# Substitutions in a minibinder against a halobacterial PIN domain

The binder covered a surface of helices and adjoining loops on a PIN domain-containing protein from Halobacteria, where leucines and alanines lie among arginines. All structures and binding outcomes described here were computed with a structure prediction model rather than measured.

Target sequence: MVILDTQYLGALADQDEQARAKAGELRDSSAPLRVPTAVVWEAYTGVGNVASAEDADALRGLYERLVAARSPLDMTPEVARRAGELNGAHMRSDTRATLDGADSVVAAHGLLLNEAVLSNDSDFQDVDGLAVVTY

Starting sequence of the 76-residue binder: SNKYLSPEERYEDSVRLAKKAIKKASKDDSEEGKKAEKSLKKLLSDLKEAYENGDEQRIYDLDAQLFIDYFKDYLQ

The predicted pose of the binder on its target:
Amino acid sequence: MVILDTQYLGALADQDEQARAKAGELRDSSAPLRVPTAVVWEAYTGVGNVASAEDADALRGLYERLVAARSPLDMTPEVARRAGELNGAHMRSDTRATLDGADSVVAAHGLLLNEAVLSNDSDFQDVDGLAVVTY
Amino acid sequence: SNKYLSPEERYEDSVRLAKKAIKKASKDDSEEGKKAEKSLKKLLSDLKEAYENGDEQRIYDLDAQLFIDYFKDYLQ
């Protein structure tokens, strides 16, 4: 099972060659994919921030299709507590990256489910106990 | 749009879009266009096979591939 991060979805929207190759690998292996609702929120924040209506519509269409067949991971109270504590700990740390945007919620899902996060965002690699898959 | 389209509704929309992309790719005389046309025809065939086999997850995966690989060049 693999949890998709916003960085990965954005790379797919930009037709990044390595992201597209990774998507092909996941299709070929029939790997189950999960999308946190926090990632949906962050992705659609990006849709709202696009100045061109035509470009916004294109991005919306792509994200809708990437998410359509995936079971969402909702931010339950348990996830929120774990994400908040994790975020606060990283904010205090001199050596670990801050977990900006949806990152602390995504990491909390991965820790609670014992499932890998797919992202090239190196900030996830600072999260103790989290499995991270890059592309 | 409504992300909870039934597998049949998703299949019908994907077939329509794949055919549109094939038509646009057939007008692109470059090597990239020729490769895209061949790959899109295979994707359409795979989509029909998935539908015939009742492989609902495969329908969604092929629909996503259509957009990942071909949206910007052939589906605007």

Each variant was built on the current lead, initially the starting design, and compared with it. All substitutions were in the binder.

## Target R65 and the nearby leucines

F67D was predicted to be deleterious. The phenylalanine, in binder helix 3, had rested against target L62 and R65, and the variant could not be placed reliably on the target. Aspartate might pair with arginine, but it probably could not replace the ring's nonpolar surface.

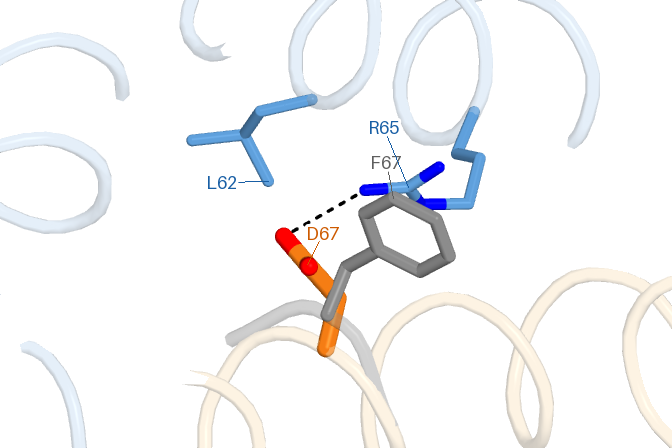
F67D near target L62 and R65, with the old side chain gray, the new one orange and target residues blue. Dashes in these pictures mark polar contacts in a single prediction; the text counts only contacts that most of the models share.

R10F with K72P gave a better predicted binder, which became the current lead. In binder helix 1, R10 had formed a salt bridge with target E64 but sat near the like charge of target R65. Phenylalanine lay against target R65 and A68, plausibly relieving repulsion while adding nonpolar contact. In the binder's terminal loop, P72 still touched target Q15 but lost the lysine's hydrogen bond to the target A13 backbone. Neither substitution was tested alone.

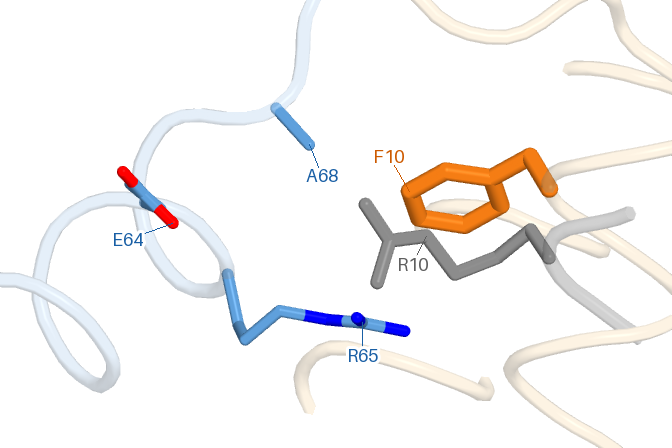
R10F with target E64, R65 and A68.

Computed binding went down with L17A, E56K and F67H together. Binder L17 and E56 had only grazed target R65 and R70, respectively, and their replacements made no persistent contact. H67 stayed against target R65 but left L62, so a smaller, more polar ring may have contributed.

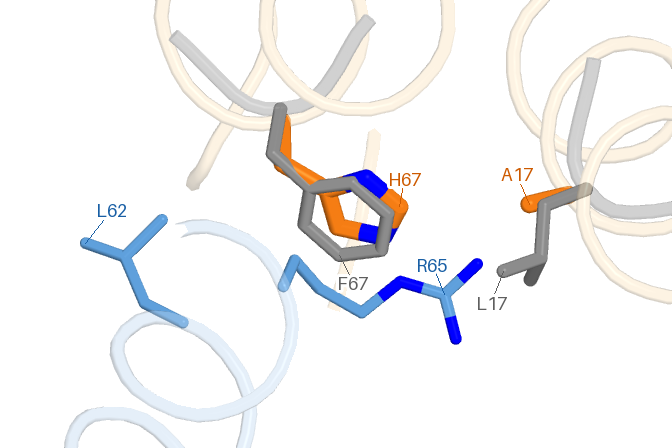
F67H and L17A with target L62 and R65.

The predicted effect of F10Y, A64V and P72A was strongly negative. Binder F10 had met target R65 and A68, binder A64 had brushed target R65, and binder P72 had touched target Q15. The variant had no reliable binding position, leaving the effects of the added hydroxyl, the branched valine and the more flexible loop unresolved.

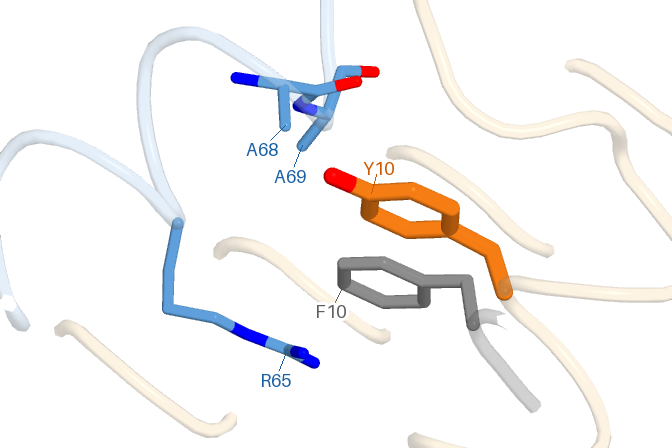
F10Y with target R65, A68 and A69.

I68V produced a much poorer predicted binder. The isoleucine, in binder helix 3, had nestled among target L12, R20, A23 and L66, and with valine the complex became uncertain. At this stage the interface may have depended heavily on that patch, making even one lost carbon costly.

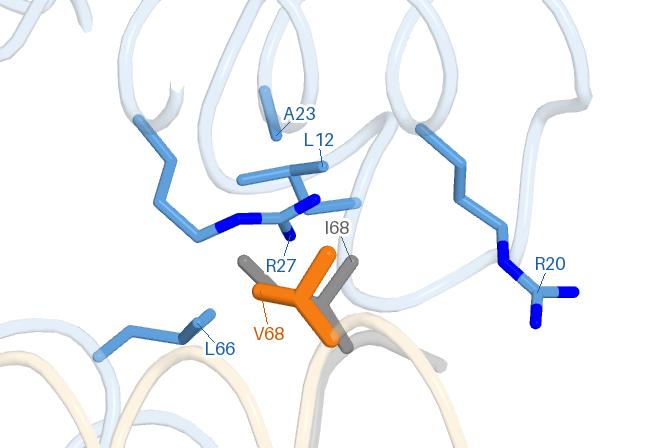
I68V among target L12, R20, A23, R27 and L66.

S14G lowered computed binding. The serine had only skimmed target R65, and glycine made no lasting contact, while binder I68 lost its side-chain contact with target R20. Glycine may have loosened binder helix 1, since the direct loss was small.

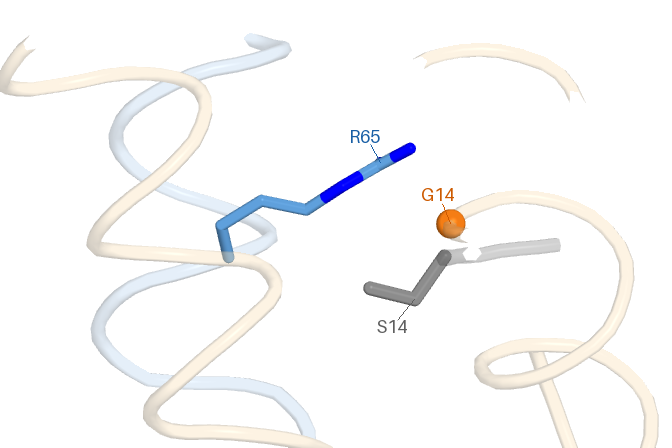
S14G beside target R65.

## The target's R27–L33 segment and its flanks

With D61W, computed binding went up sharply, and the variant became the current lead. The aspartate, in binder helix 3, had made only marginal contact with target R27. Tryptophan settled against target L4, A23, L26, R27 and L33 and hydrogen-bonded to the target A31 backbone. Its large ring apparently suited a mostly nonpolar pocket with a backbone carbonyl available for its NH. The binder also shifted, bringing its D55 to target S30 and its Q57 to target S30 and A31.

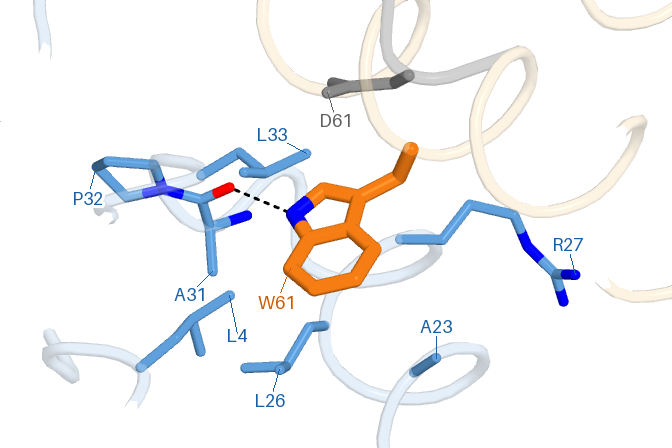
D61W with target L4, A23, L26, R27, A31, P32 and L33.

Combining F10P, R58K and D69E was predicted to be deleterious. Proline, which tends to disrupt helices, gave up the phenylalanine's contacts with target A68 and A69. Binder K58 still touched target R27 and D28 but lacked the arginine's hydrogen bond to the R27 backbone and salt bridge to D28. Binder E69 lost the aspartate's salt bridge to target R20. Any of these losses could have mattered.

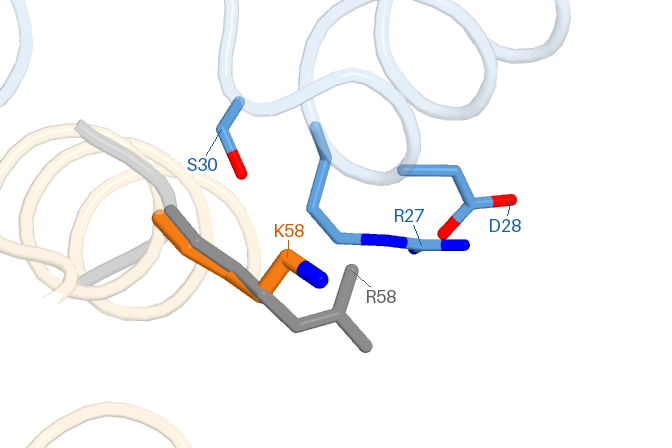
R58K with target R27, D28 and S30.

The variant carrying Q57I, D63E and F71Y was a poorer predicted binder. Binder I57 remained against target S30 and P32 but lost the glutamine's contact with A31 and hydrogen bond to the L33 backbone. Binder E63 touched target R65 without the former salt bridge, while binder Y71 kept the contact with target A58. The binder shifted, and the lost polar interactions offered a likely explanation.

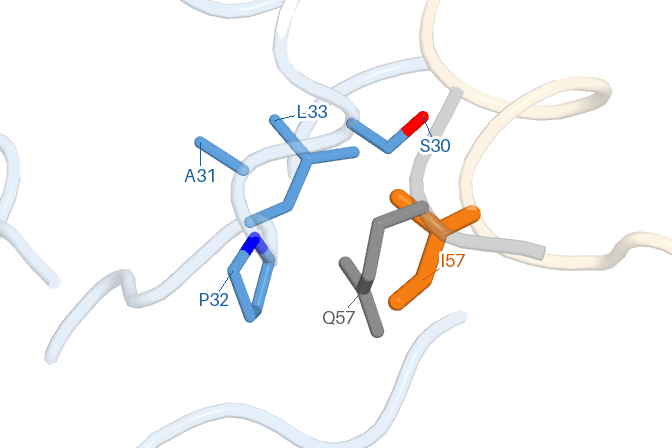
Q57I beside target S30, A31, P32 and L33.

I68V, tried on the W61-containing lead, was predicted to be neutral and was not carried forward. Like isoleucine, valine contacted target L12, R20 and L62 and kept a backbone hydrogen bond to target Q15. The contrast with its earlier result suggested that tryptophan anchoring, or the accompanying shift, had made this position more tolerant.

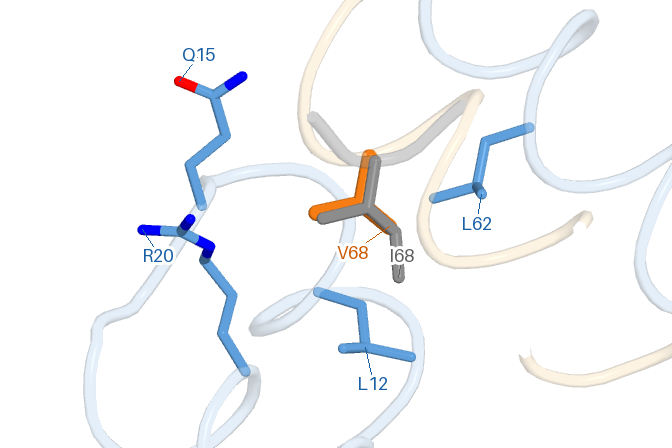
I68V with target L12, Q15, R20 and L62.

Computed binding fell steeply with D13A and Q57R. Alanine removed the salt bridge from binder helix 1 to target R65. Binder R57 touched target S30 and P32 but lost the A31 contact and the hydrogen bond to the L33 backbone. The pair also made the binder more positive, which probably suited this arginine-rich surface poorly.

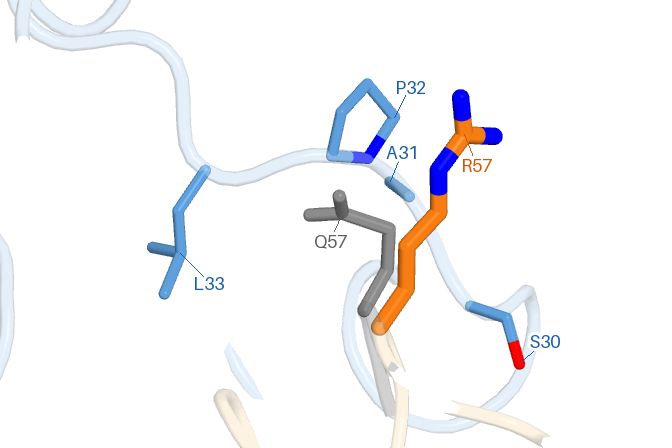
Q57R beside target S30, A31, P32 and L33.

## The central stretch of binder helix 3

A64N had a negative predicted effect. Alanine had lightly touched target L62 and L66, whereas asparagine contacted L66 and hydrogen-bonded to target R70 and the R65 backbone. However, binder Q57 lost its hold on target A31 and L33, and binder Y60 left target L33. The larger side chain may have gained local bonds at the expense of the neighbouring fit.

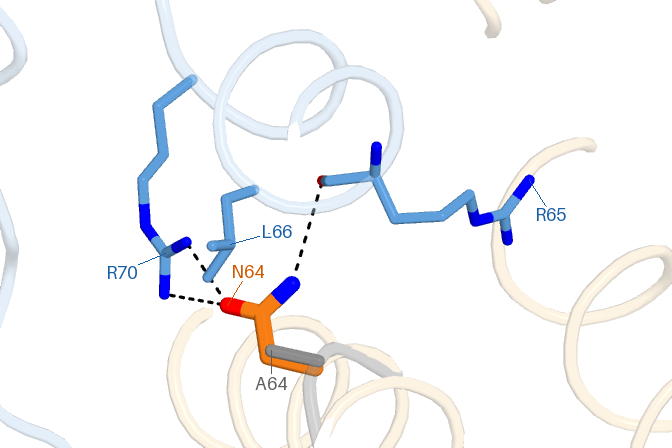
A64N with target R65, L66 and R70.

W61M with I68V was predicted to be strongly deleterious, and no dependable complex emerged. Because I68V alone had been neutral on this lead, W61M was the likelier cause. Methionine is hydrophobic but lacks both the broad ring that had spanned target L4, A23, L26, R27 and L33 and the NH that had reached the target A31 backbone.

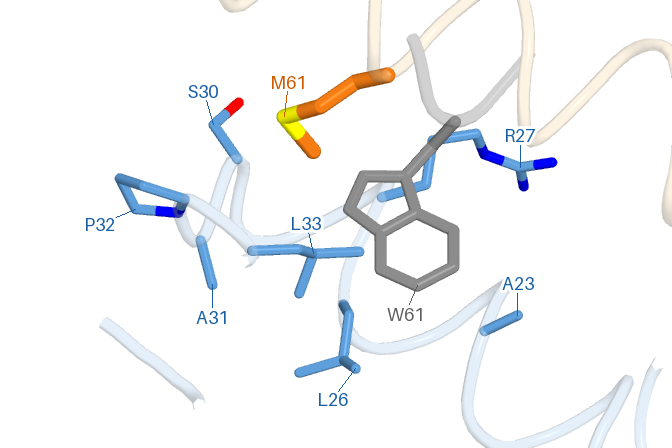
W61M with target A23, L26, R27, S30, A31, P32 and L33.

R58I made a poorer predicted binder. Isoleucine touched only target S30, giving up the salt bridge to target D28 and the hydrogen bond to the target R27 backbone. Binder D55 also lost its bond to target S30. The arginine's polar interactions apparently outweighed its proximity to the positive charge of target R27.

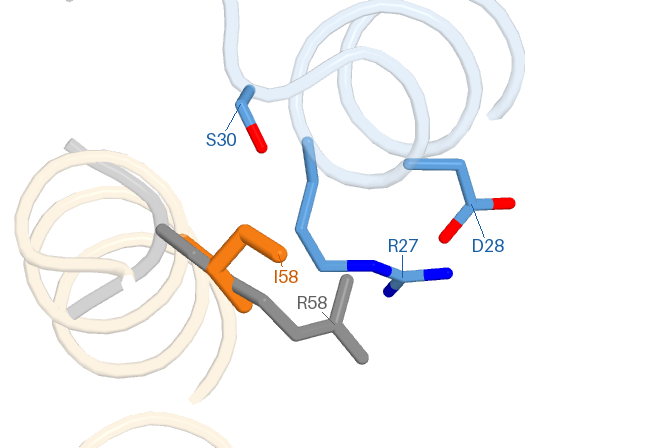
R58I near target R27, D28 and S30.

L5M, Q65I and I68V together were predicted to be beneficial, and all were carried into the current lead. Binder Q65 had hydrogen-bonded to target R27, whereas isoleucine lay against target R20, A23 and R27, probably using the arginines' aliphatic stems as nonpolar surface. Binder V68 kept target L12, L62 and Q15 but no longer met R20. Binder loop position 5 remained peripheral, brushing target A69 instead of R70. Q65I was the most plausible contributor, although it was not isolated.

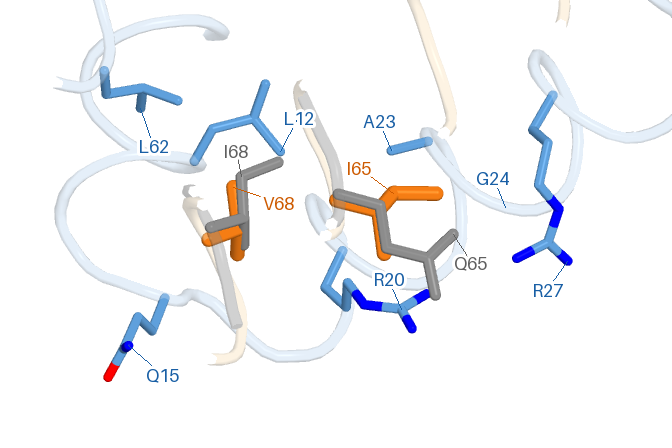
I68V and Q65I with target L12, Q15, R20, A23, G24, R27 and L62.

## The arginines bordering the interface

Computed binding went down markedly with F10L and D69E. Leucine kept target A69 but lost the phenylalanine's contact with A68. The longer glutamate moved its salt bridge from target R20 to R27, retaining a backbone hydrogen bond with R20. Binder R58 lost its interactions with target R27 and D28, suggesting that the new pairing disturbed an existing network.

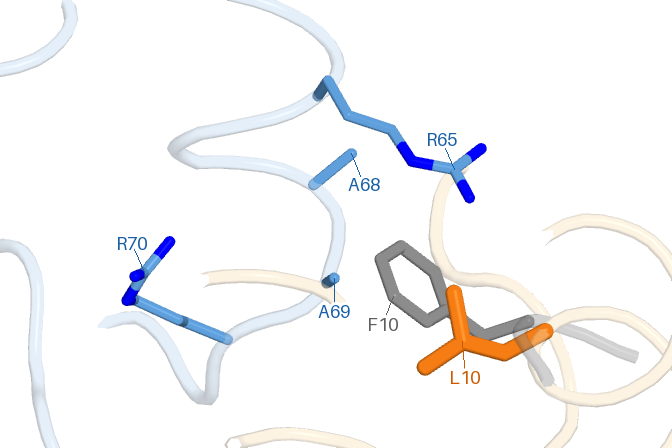
F10L with target R65, A68, A69 and R70.

L62I with D63H gave a far poorer predicted binder. Binder I62 touched target R27, as leucine had. Histidine contacted and hydrogen-bonded to target R65 but lost the aspartate's salt bridge, and binder R16 came near that arginine. Poorer charge matching was a likely factor, although isoleucine's branching could also have strained the helix.

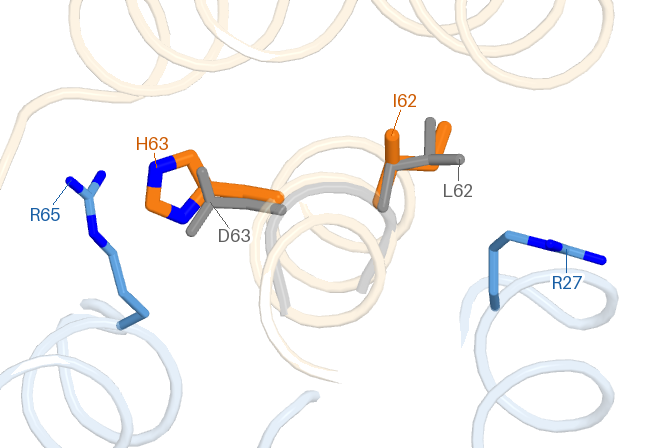
D63H and L62I with target R27 and R65.

The predicted effect of F67L was negative. In this lead the phenylalanine lay against target R65, and leucine reached both R65 and target L62, while binder Y60 lost target L33. The local contacts did not explain the decline, though the results with aspartate, histidine and leucine all fitted a preference for a flat, nonpolar ring.

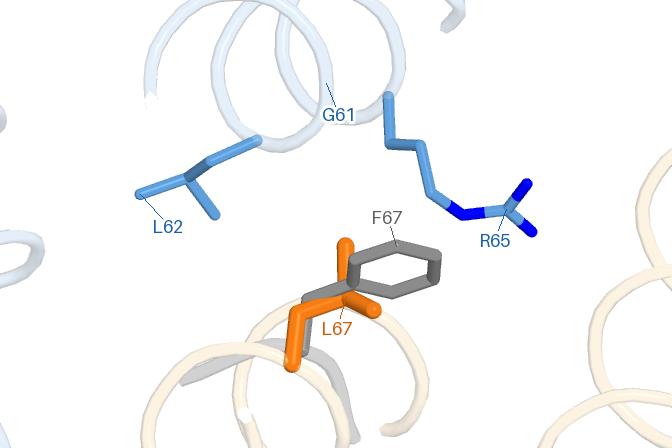
F67L with target G61, L62 and R65.

D55W with D63W was predicted to be highly deleterious. In the binder loop, W55 made no sustained contact and forfeited the hydrogen bond to target S30. Binder W63 lay against target R65 and A68 in place of the salt bridge to R65. Added bulk apparently did not compensate for the lost polar pairings.

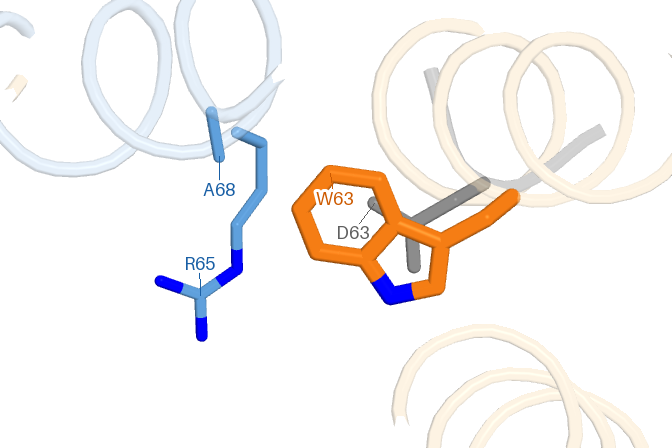
D63W with target R65 and A68.

## The interface as a whole

The best design carried L5M, R10F, D61W, Q65I, I68V and K72P. It was a far better predicted binder than the starting design, with a confidently modelled interface.

Final sequence: SNKYMSPEEFYEDSVRLAKKAIKKASKDDSEEGKKAEKSLKKLLSDLKEAYENGDEQRIYWLDAILFVDYFPDYLQ

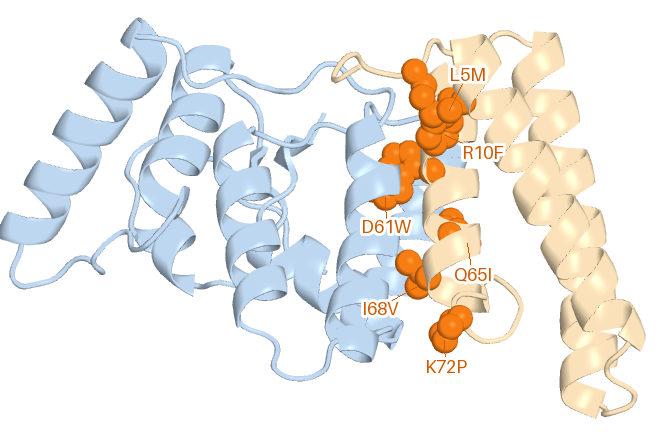
The final complex, with the target pale blue, the binder pale orange and side chains that differ from the start as orange spheres.

The predictions favored a nonpolar core along binder helix 3, anchored by tryptophan at position 61 in the pocket formed by target L4, A23, L26, R27 and L33. Beside it, the best design placed isoleucine at binder position 65 over target A23 and the flanking arginines, and valine at 68 against target L12 and L62. Valine was tolerated only in designs with W61. Phenylalanine was preferred at binder position 67, against target R65, and appeared to suit position 10, against target A68 and A69.

Around this core, the predictions favored well-matched polar groups: binder D13 and D63 for target R65, binder D69 for target R20, and binder R58 for target D28 and the R27 backbone. Binder D55 and Q57 supplied hydrogen bonds to the target's S30–L33 loop. Support for these residues, apart from R58, came only from combined substitutions. Changes to avoid, by these predictions, included shrinking the tryptophan anchor, removing or lengthening the aspartates facing target arginines, placing glycine at binder position 14, and replacing the small A64 with asparagine.